This site posed the problem of covering an uneven, chemically mixed surface. Aromatic and aliphatic side chains lay among charged groups and stretches of accessible backbone, so a binder had to bury nonpolar surface without stranding polar atoms. The target was a bacterial protein containing a sialate O-acetylesterase domain, and the binder was a 90-residue miniprotein. All structures and outcomes described here were computed, with designs judged at their predicted interfaces, and none was measured.

Target sequence: MIAPLIPYAIRGAIWYQGESNTSRAEEYRVLFPTLISSWRKNWKQGDFPFYFVQLANFMARVDSPTESEWAELREAQFLTLKVKNTGMAVAIDIGDAADIHPKNKQDVGKRLALWAMAKIYKRNIEYSGPLYKSVEFKHGKAILTFDHVDGGLEIKGGNELKGFAIAGKDGKFVWANAKIEKDKVIVWSPKIPEPKAVRYGWADNPAVNLYNKAGLPASPFRTDGPKK

Starting binder sequence: QDYSLTSVEAPLRVRVAGKDFNAVLSELTLKIGDKSLTGFGVFVDNEDEEFDDDEEIIKLPPADVDVSSKAPEIIKKAKEKGGKILEIEF

The two are predicted to dock like this:
Amino acid sequence: MIAPLIPYAIRGAIWYQGESNTSRAEEYRVLFPTLISSWRKNWKQGDFPFYFVQLANFMARVDSPTESEWAELREAQFLTLKVKNTGMAVAIDIGDAADIHPKNKQDVGKRLALWAMAKIYKRNIEYSGPLYKSVEFKHGKAILTFDHVDGGLEIKGGNELKGFAIAGKDGKFVWANAKIEKDKVIVWSPKIPEPKAVRYGWADNPAVNLYNKAGLPASPFRTDGPKK
Amino acid sequence: QDYSLTSVEAPLRVRVAGKDFNAVLSELTLKIGDKSLTGFGVFVDNEDEEFDDDEEIIKLPPADVDVSSKAPEIIKKAKEKGGKILEIEF
Repeated sequence: MIAPLIPYAIRGAIWYQGESNTSRAEEYRVLFPTLISSWRKNWKQGDFPFYFVQLANFMARVDSPTESEWAELREAQFLTLKVKNTGMAVAIDIGDAADIHPKNKQDVGKRLALWAMAKIYKRNIEYSGPLYKSVEFKHGKAILTFDHVDGGLEIKGGNELKGFAIAGKDGKFVWANAKIEKDKVIVWSPKIPEPKAVRYGWADNPAVNLYNKAGLPASPFRTDGPKK
Repeated sequence: QDYSLTSVEAPLRVRVAGKDFNAVLSELTLKIGDKSLTGFGVFVDNEDEEFDDDEEIIKLPPADVDVSSKAPEIIKKAKEKGGKILEIEF
């Protein structure tokens, strides 16, 4: 039921691309939505479904919060979901540190098919991992909300959430504590008494484990990204 | 504002699990000023086109192959066949 099923499940486009653009995520945030709208206009098939694959994890892991061009490109892909009738397969947990093009196409295909099954074929299923929605800073903590939390949020592989970083007004990130409360994530650090920003999975190859109960991984994000 | 979109297209007839459907592999290039974006997309149209089942079928590796890395080769083959449909089986 894997990649061979995708052609049956989709009446639309599948897009595989991104790795060569990691140095120009800011441009990609504009170019990718524009490519989609231009293709739809020239193809004259309406706002046909357009499903794409987010950059997988790649390269060595790092021991401290850092800037990441790969994370910025994943953000550009995530922000493209604002385009009508689009879908995104998150691949942050199925990549390879040594291989820029991950070999596990079966999991990619399954995740793409979930979007098609839910949106084209109208099945009542969860079709995405958690997608960052909003943050509220309150009493020294960050309170995060997500879309795609039906059935709840879950920690995979242990009892600790990984991959959260937090910063105050100086913008210097430290690794943070995080916990699930119902359908929200609470993030804090004693080192950051007045938090102003949170990042999740903000690395080339992040160590992350936030999922929903459907077993789908959360997309990486930052709360301190460019404003719309 | 002023932008262009160009494409190079390879029409495909894809057979998956004994069922046929039409697809188009496109190499798309968007240009805005001095910036550009090139990539590959596959549009799958599950409306039937009437093709004979004994037409030549090019078998691809299992579906875990990165289609984007194969796209230039597939487009080249389609052009060599005079733009005729390239049959693909998964």

Each step made substitutions in the binder and compared the result with the working design, the best one up to that point.

## Step 1: positions 5 and 43

Leu5→Asp + Phe43→Tyr ranked worse. Leu5, on the binder's first strand, had rested against target Ser38 and Trp39. Phe43, on the third strand, had lain against target Gly12, Trp43, Gln45 and Phe48. The variant could not be placed with confidence, so its contacts were unknown. Both substitutions brought polar groups to largely nonpolar contacts, a plausible cost, but their effects could not be separated.

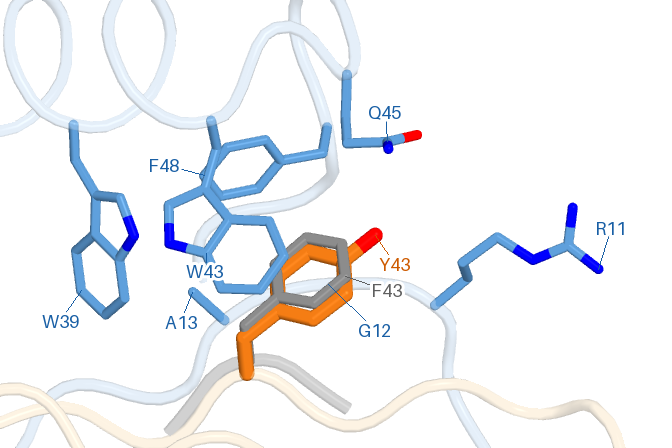
Phe43→Tyr near target Trp39, Trp43 and Phe48, with the old side chain in gray, the new one in orange and target residues in blue. In every panel, a dashed line is a polar contact in that particular model; only those that persist from model to model count as bonds in the text.

## Step 2: position 28

With Leu28→Tyr, predicted binding was greatly reduced. Leu28, on the binder's second strand, had nestled among target Trp15, Leu35 and Trp39, and no reliable binding mode emerged with tyrosine. A rigid ring probably did not fit the space that suited leucine's smaller, branched side chain. The starting sequence remained the working design.

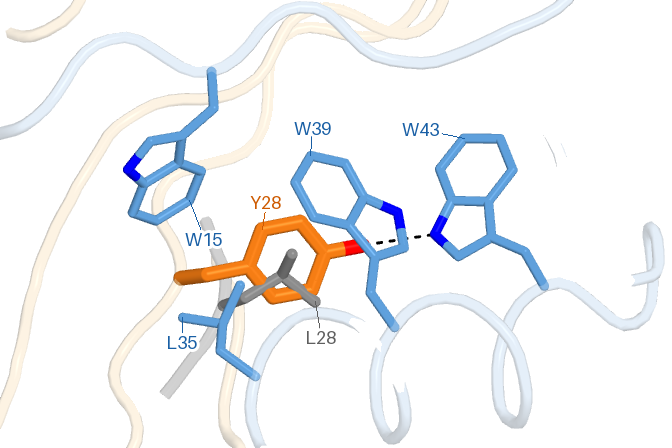
Leu28→Tyr beside target Trp15, Leu35, Trp39 and Trp43.

## Step 3: positions 32 and 42

Ile32→Gly + Val42→Ile outperformed the working design in silico. Glycine gave up the contacts that Ile32 had made from the second strand to target Leu31 and Thr34. On the third strand, Ile42 kept valine's backbone hydrogen bond to target Ile14.

The binder shifted, bringing its Tyr3 against target Leu31 and Thr34 and its Lys35 against target Leu31, while its Ser36 lost a hydrogen bond to target Arg24. Other side chains thus covered the vacated patch, although neither substitution could be credited alone. Both were carried forward.

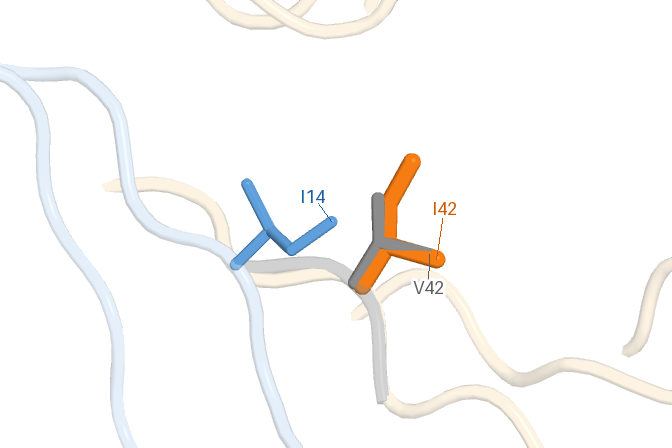
Val42→Ile next to target Ile14.

## Step 4: positions 43 and 62

Phe43→Pro + Pro62→Val was predicted to destabilize the complex severely. Phe43 had contacted target Arg11, Gly12, Trp43, Gln45 and Phe48, whereas Pro62, in the binder's helix, had only grazed target Lys105. The variant's placement was uncertain. Proline was the likelier culprit, since it removed an aromatic ring and, lacking a backbone NH, generally suits strands poorly. The pair did not isolate that effect.

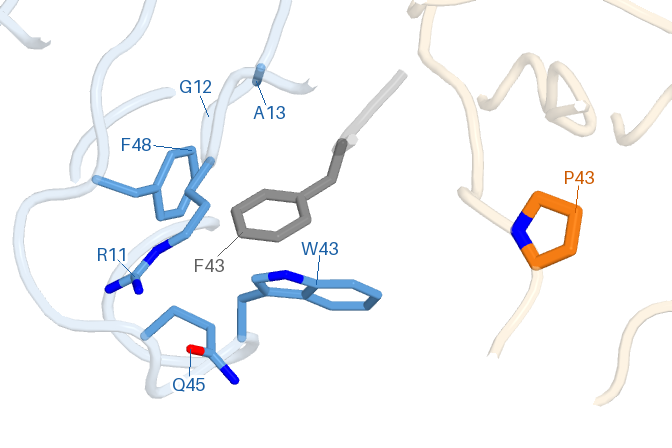
Phe43→Pro near target Gly12, Trp43 and Phe48, with the variant laid onto the earlier design's pose.

## Step 5: position 40

Phe40→Tyr left predicted binding essentially unchanged. Either ring, on the binder's third strand, only brushed target Ile14, Trp15 and Tyr16, so the added hydroxyl apparently had little to gain or disturb. A new contact between binder Phe51 and target Tyr8 brought no clear benefit, and the substitution was not kept.

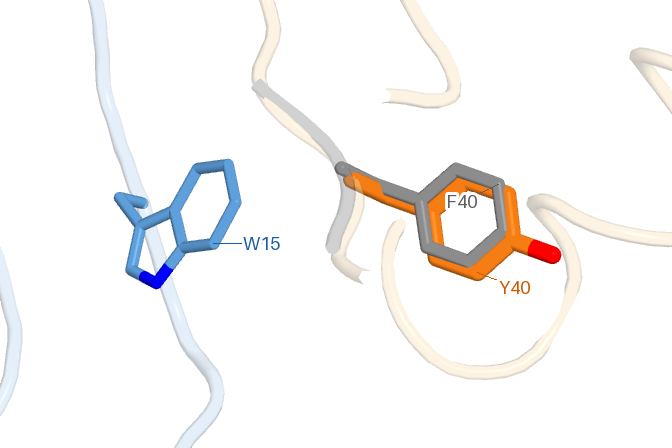
Phe40→Tyr near target Trp15.

## Step 6: position 37

The modelled interface deteriorated with Leu37→Val. From the third strand, leucine had reached target Tyr28, Leu31, Phe32 and Leu35, but valine reached only Tyr28 and Leu31. The binder also moved: its Phe51 met target Tyr121, while its Leu28 left target Leu35 and its Ser68 left target Tyr16. Valine is hydrophobic too, but it seemed too short to fill this recess.

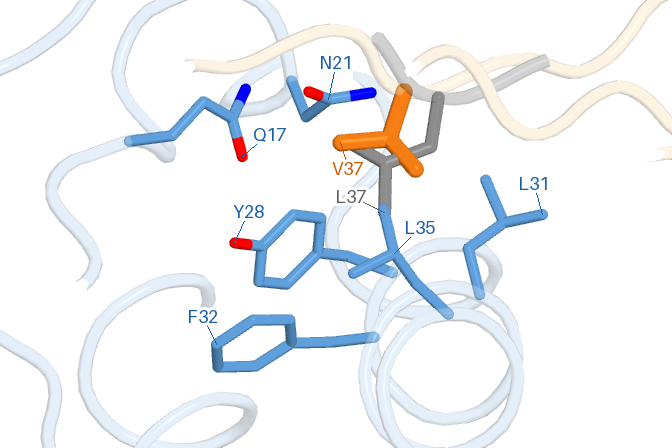
Leu37→Val among target Tyr28, Leu31, Phe32 and Leu35.

## Step 7: position 28

Leu28→Phe ranked far worse. Leucine's fit against target Trp15, Leu35 and Trp39 gave way to a complex that could not be modelled reliably. Phenylalanine has no hydroxyl, so polarity could not explain both this result and the one with tyrosine. The shared feature was the ring, which pointed to size and shape as the constraint.

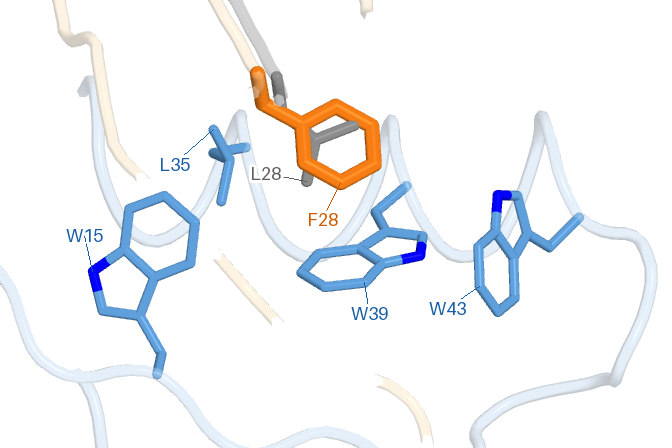
Leu28→Phe beside target Trp15, Leu35, Trp39 and Trp43.

## Step 8: position 63

Ala63→Val ranked about level with the working design. Alanine, in the binder's helix, had made no persistent contact, and valine reached target Gly109. That small patch of added packing apparently mattered little, and alanine was retained.

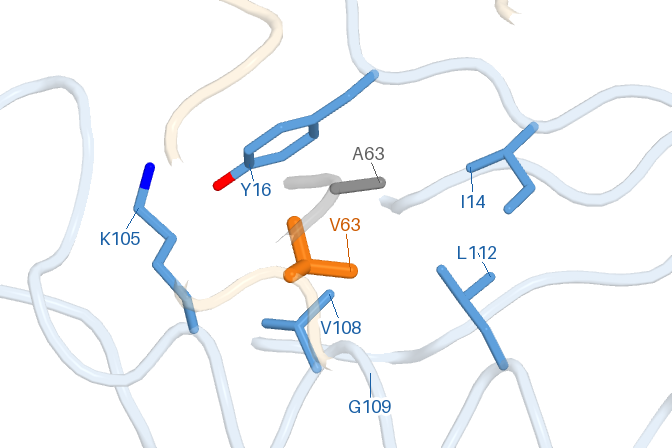
Ala63→Val near target Lys105, Val108, Gly109 and Leu112.

## Step 9: position 61

Pro61→Phe improved predicted binding. Proline had made no lasting contact from the binder's helix, whereas phenylalanine lay against target Ile10, Ile14, Gly109, Leu112, Ala113 and Ala116. Glycine and alanine leave shallow hollows on a helix face, and the ring plausibly filled such a space. Removing proline may also have favored the binder's own helix.

As the binder resettled, its Thr38 gained a backbone hydrogen bond to target Gly18, its Val44 met target Tyr8, and its Glu47 met target Arg11. This variant became the working design.

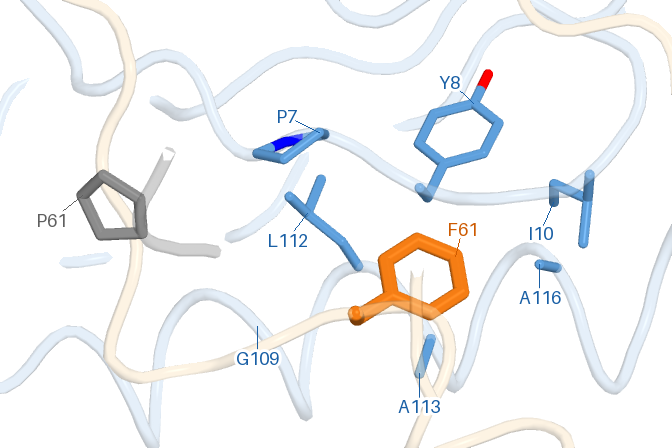
Pro61→Phe near target Ile10, Gly109, Leu112, Ala113 and Ala116, with the old binder laid onto the new pose.

## Step 10: positions 35, 38 and 54

Lys35→Leu + Thr38→Asp + Asp54→Glu underperformed badly in silico. On the third strand, Leu35 added contacts with target Arg24 and Leu31 but put an uncharged group beside target Glu27. Asp38 lost threonine's backbone-mediated hydrogen bonds to target Gln17 and Gly18. In the helix, Glu54 stayed against target Met117 but lost aspartate's salt bridge to target Arg123.

Elsewhere, binder Phe40 lost a backbone hydrogen bond to target Tyr16, though binder Val44 gained one to target Arg11. Binder Asp34 paired with target Arg24 but also approached the like-charged target Glu27. The polar losses probably outweighed the gains, with no single substitution identifiable as the cause.

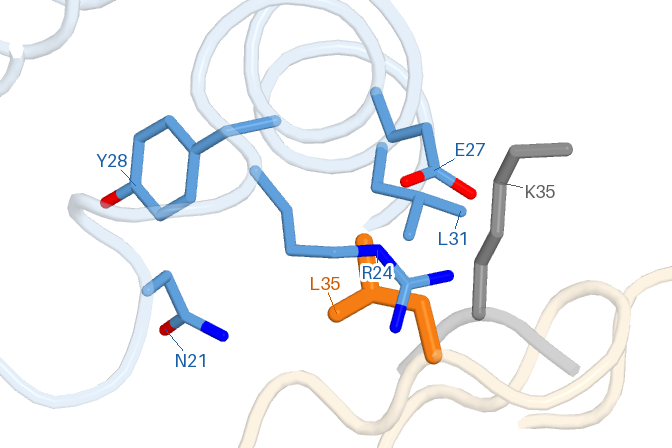
Lys35→Leu near target Arg24, Glu27, Tyr28 and Leu31.

## Step 11: position 5

Leu5→Ala sharply reduced predicted binding. Leucine had covered target Ser38 and Trp39, while alanine merely skimmed Ser38. The binder slid, and its Ser26 and Phe43 engaged target Trp39 instead. However, its Leu28 left target Trp15, and backbone hydrogen bonds to target Tyr16 and Gly18 disappeared. Leucine therefore seemed to help hold the whole sheet in position.

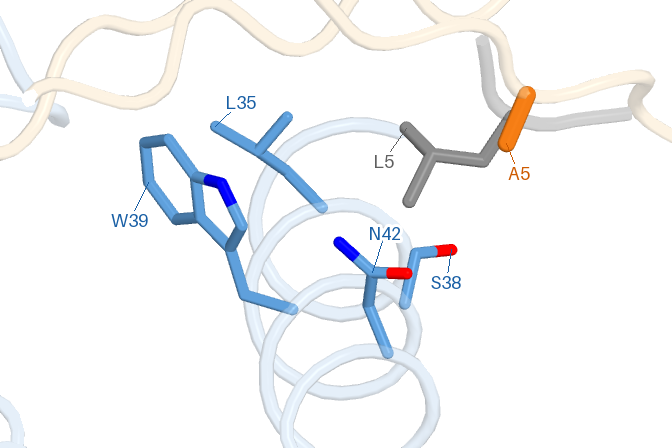
Leu5→Ala near target Leu35, Ser38, Trp39 and Asn42.

## Step 12: positions 3 and 66

With Tyr3→Asp + Asp66→Ser, the modelled interface deteriorated markedly. Tyr3, in a loop near the binder's N-terminus, had covered target Leu31 and Thr34, and aspartate made no sustained contact. In the helix, Ser66 lost aspartate's salt bridge to target Lys105. The binder moved, gaining contacts with target Ala13, Ile14 and Gly109 but losing others with target Trp15, Gly18 and Trp43. The lost nonpolar cover, the lost charge pair or both could have been responsible.

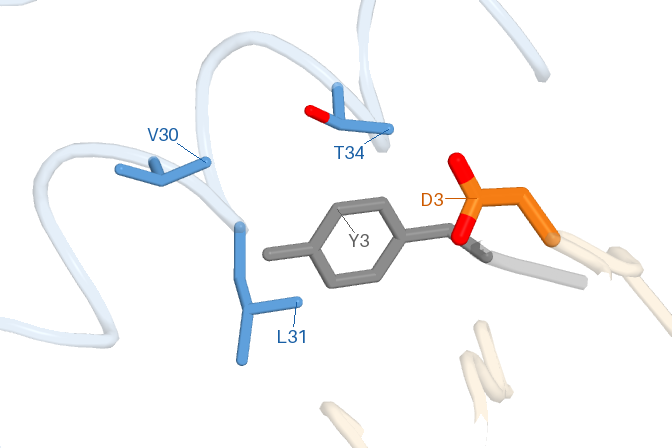
Tyr3→Asp near target Val30, Leu31 and Thr34.

## Step 13: positions 40, 62 and 66

Phe40→Tyr + Pro62→Val + Asp66→Glu was predicted to stabilize the complex. Tyr40 lost the backbone hydrogen bond to target Tyr16. Glu66 stayed against target Lys105, but without a salt bridge. Val62 settled against target Gln106 and Gly109, where proline had only grazed target Ile6.

In the shifted pose, binder Phe61 reached target Tyr51 and binder Val65 met target Lys105 and Val108, while strand contacts with target Tyr8, Gly18 and Trp43 were lost. Closer helix packing plausibly paid for these losses, though no substitution was isolated. Valine's presence here also strengthened the suspicion of proline in step 4. All three substitutions entered the working design.

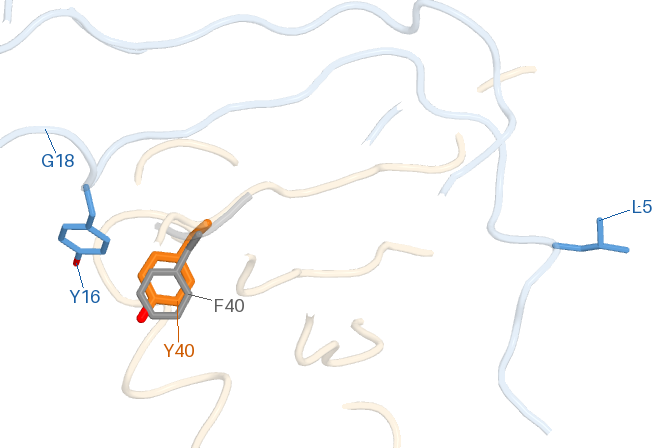
Phe40→Tyr near target Leu5, Tyr16 and Gly18.

## Step 14: positions 61 and 66

Phe61→Val + Glu66→Tyr made no appreciable difference to the ranking. Val61 kept target Gly109, Leu112 and Ala113 but no longer reached Tyr51 or Ala116, and Tyr66 lost touch with target Lys105. New contacts, from binder Leu5 to target Leu35 and from binder Phe51 and Leu60 to target Ala9, may have compensated. An aromatic ring thus appeared dispensable at position 61, at least in this combination. The pair was not adopted.

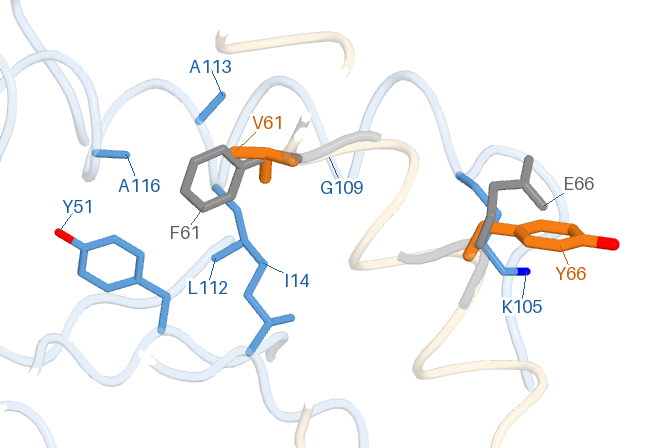
Phe61→Val + Glu66→Tyr near target Tyr51, Lys105, Gly109, Leu112, Ala113 and Ala116.

## Step 15: position 32

Predicted binding held steady with Gly32→Ile. The restored isoleucine touched target Leu31, which binder Tyr3 and Lys35 then left. Tyr3 instead hydrogen-bonded to target Ser38, and binder Asn46 met target Ala9. These side chains seemed to be alternative ways of covering one patch, so glycine offered no clear advantage in this background. It nevertheless stayed in the working design.

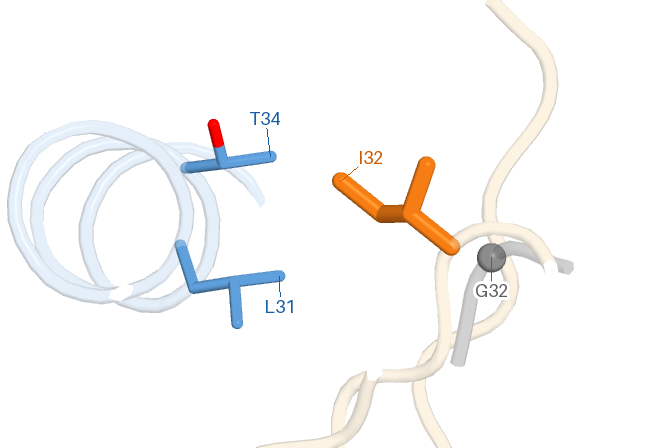
Gly32→Ile beside target Leu31 and Thr34.

## Step 16: position 5

Leu5→Arg ranked far below the working design. Arginine abandoned target Trp39 and made only glancing contact with target Ser38 and Lys41. As with alanine, the binder shifted and its Ser26 hydrogen-bonded to target Trp39. Contacts with target Leu31, Phe32 and Tyr121 were lost. Since short and long replacements both fared poorly, the likely requirement was a nonpolar side chain large enough to cover the tryptophan.

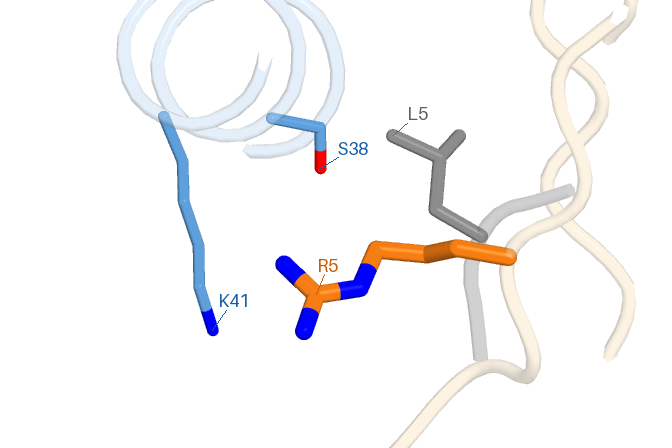
Leu5→Arg near target Ser38 and Lys41, with the old binder laid onto the new pose.

## The resulting design

The best design overall came from step 13 and carried Ile32→Gly + Phe40→Tyr + Val42→Ile + Pro61→Phe + Pro62→Val + Asp66→Glu. It ranked far better than the start, and its interface was predicted with confidence.

Final binder sequence: QDYSLTSVEAPLRVRVAGKDFNAVLSELTLKGGDKSLTGYGIFVDNEDEEFDDDEEIIKLFVADVEVSSKAPEIIKKAKEKGGKILEIEF

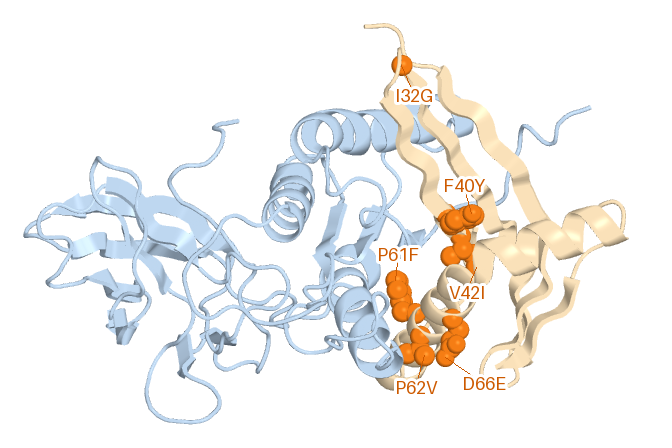
The whole final complex, with the target in pale blue, the binder in pale orange and side chains that differ from the start as orange spheres.

## What the predictions favored

On the binder's sheet, the predictions favored leucine at position 5 against target Ser38 and Trp39, at 28 against target Leu35 and Trp39, and at 37 among target Tyr28, Leu31, Phe32 and Leu35. They also supported keeping Phe43 against target Trp43 and Phe48 and Tyr3 over target Leu31 and Thr34, although these were only changed alongside other residues.

On the binder's helix, they favored a hydrophobic side chain at 61 facing target Gly109, Leu112 and Ala113. Phenylalanine there outranked proline, and valine was tolerated in a paired substitution. Val62 and Val65 extended this surface, while Asp54 paired with target Arg123. Binder positions 32, 40 and 63 accepted the alternatives tried.

The changes to avoid, by these predictions, were aromatic rings at binder position 28, shortening at 37, and small or charged residues at 5. With less certainty, the same went for proline or tyrosine at 43, aspartate at 3, and disruption of the polar contacts at 35, 38 and 54.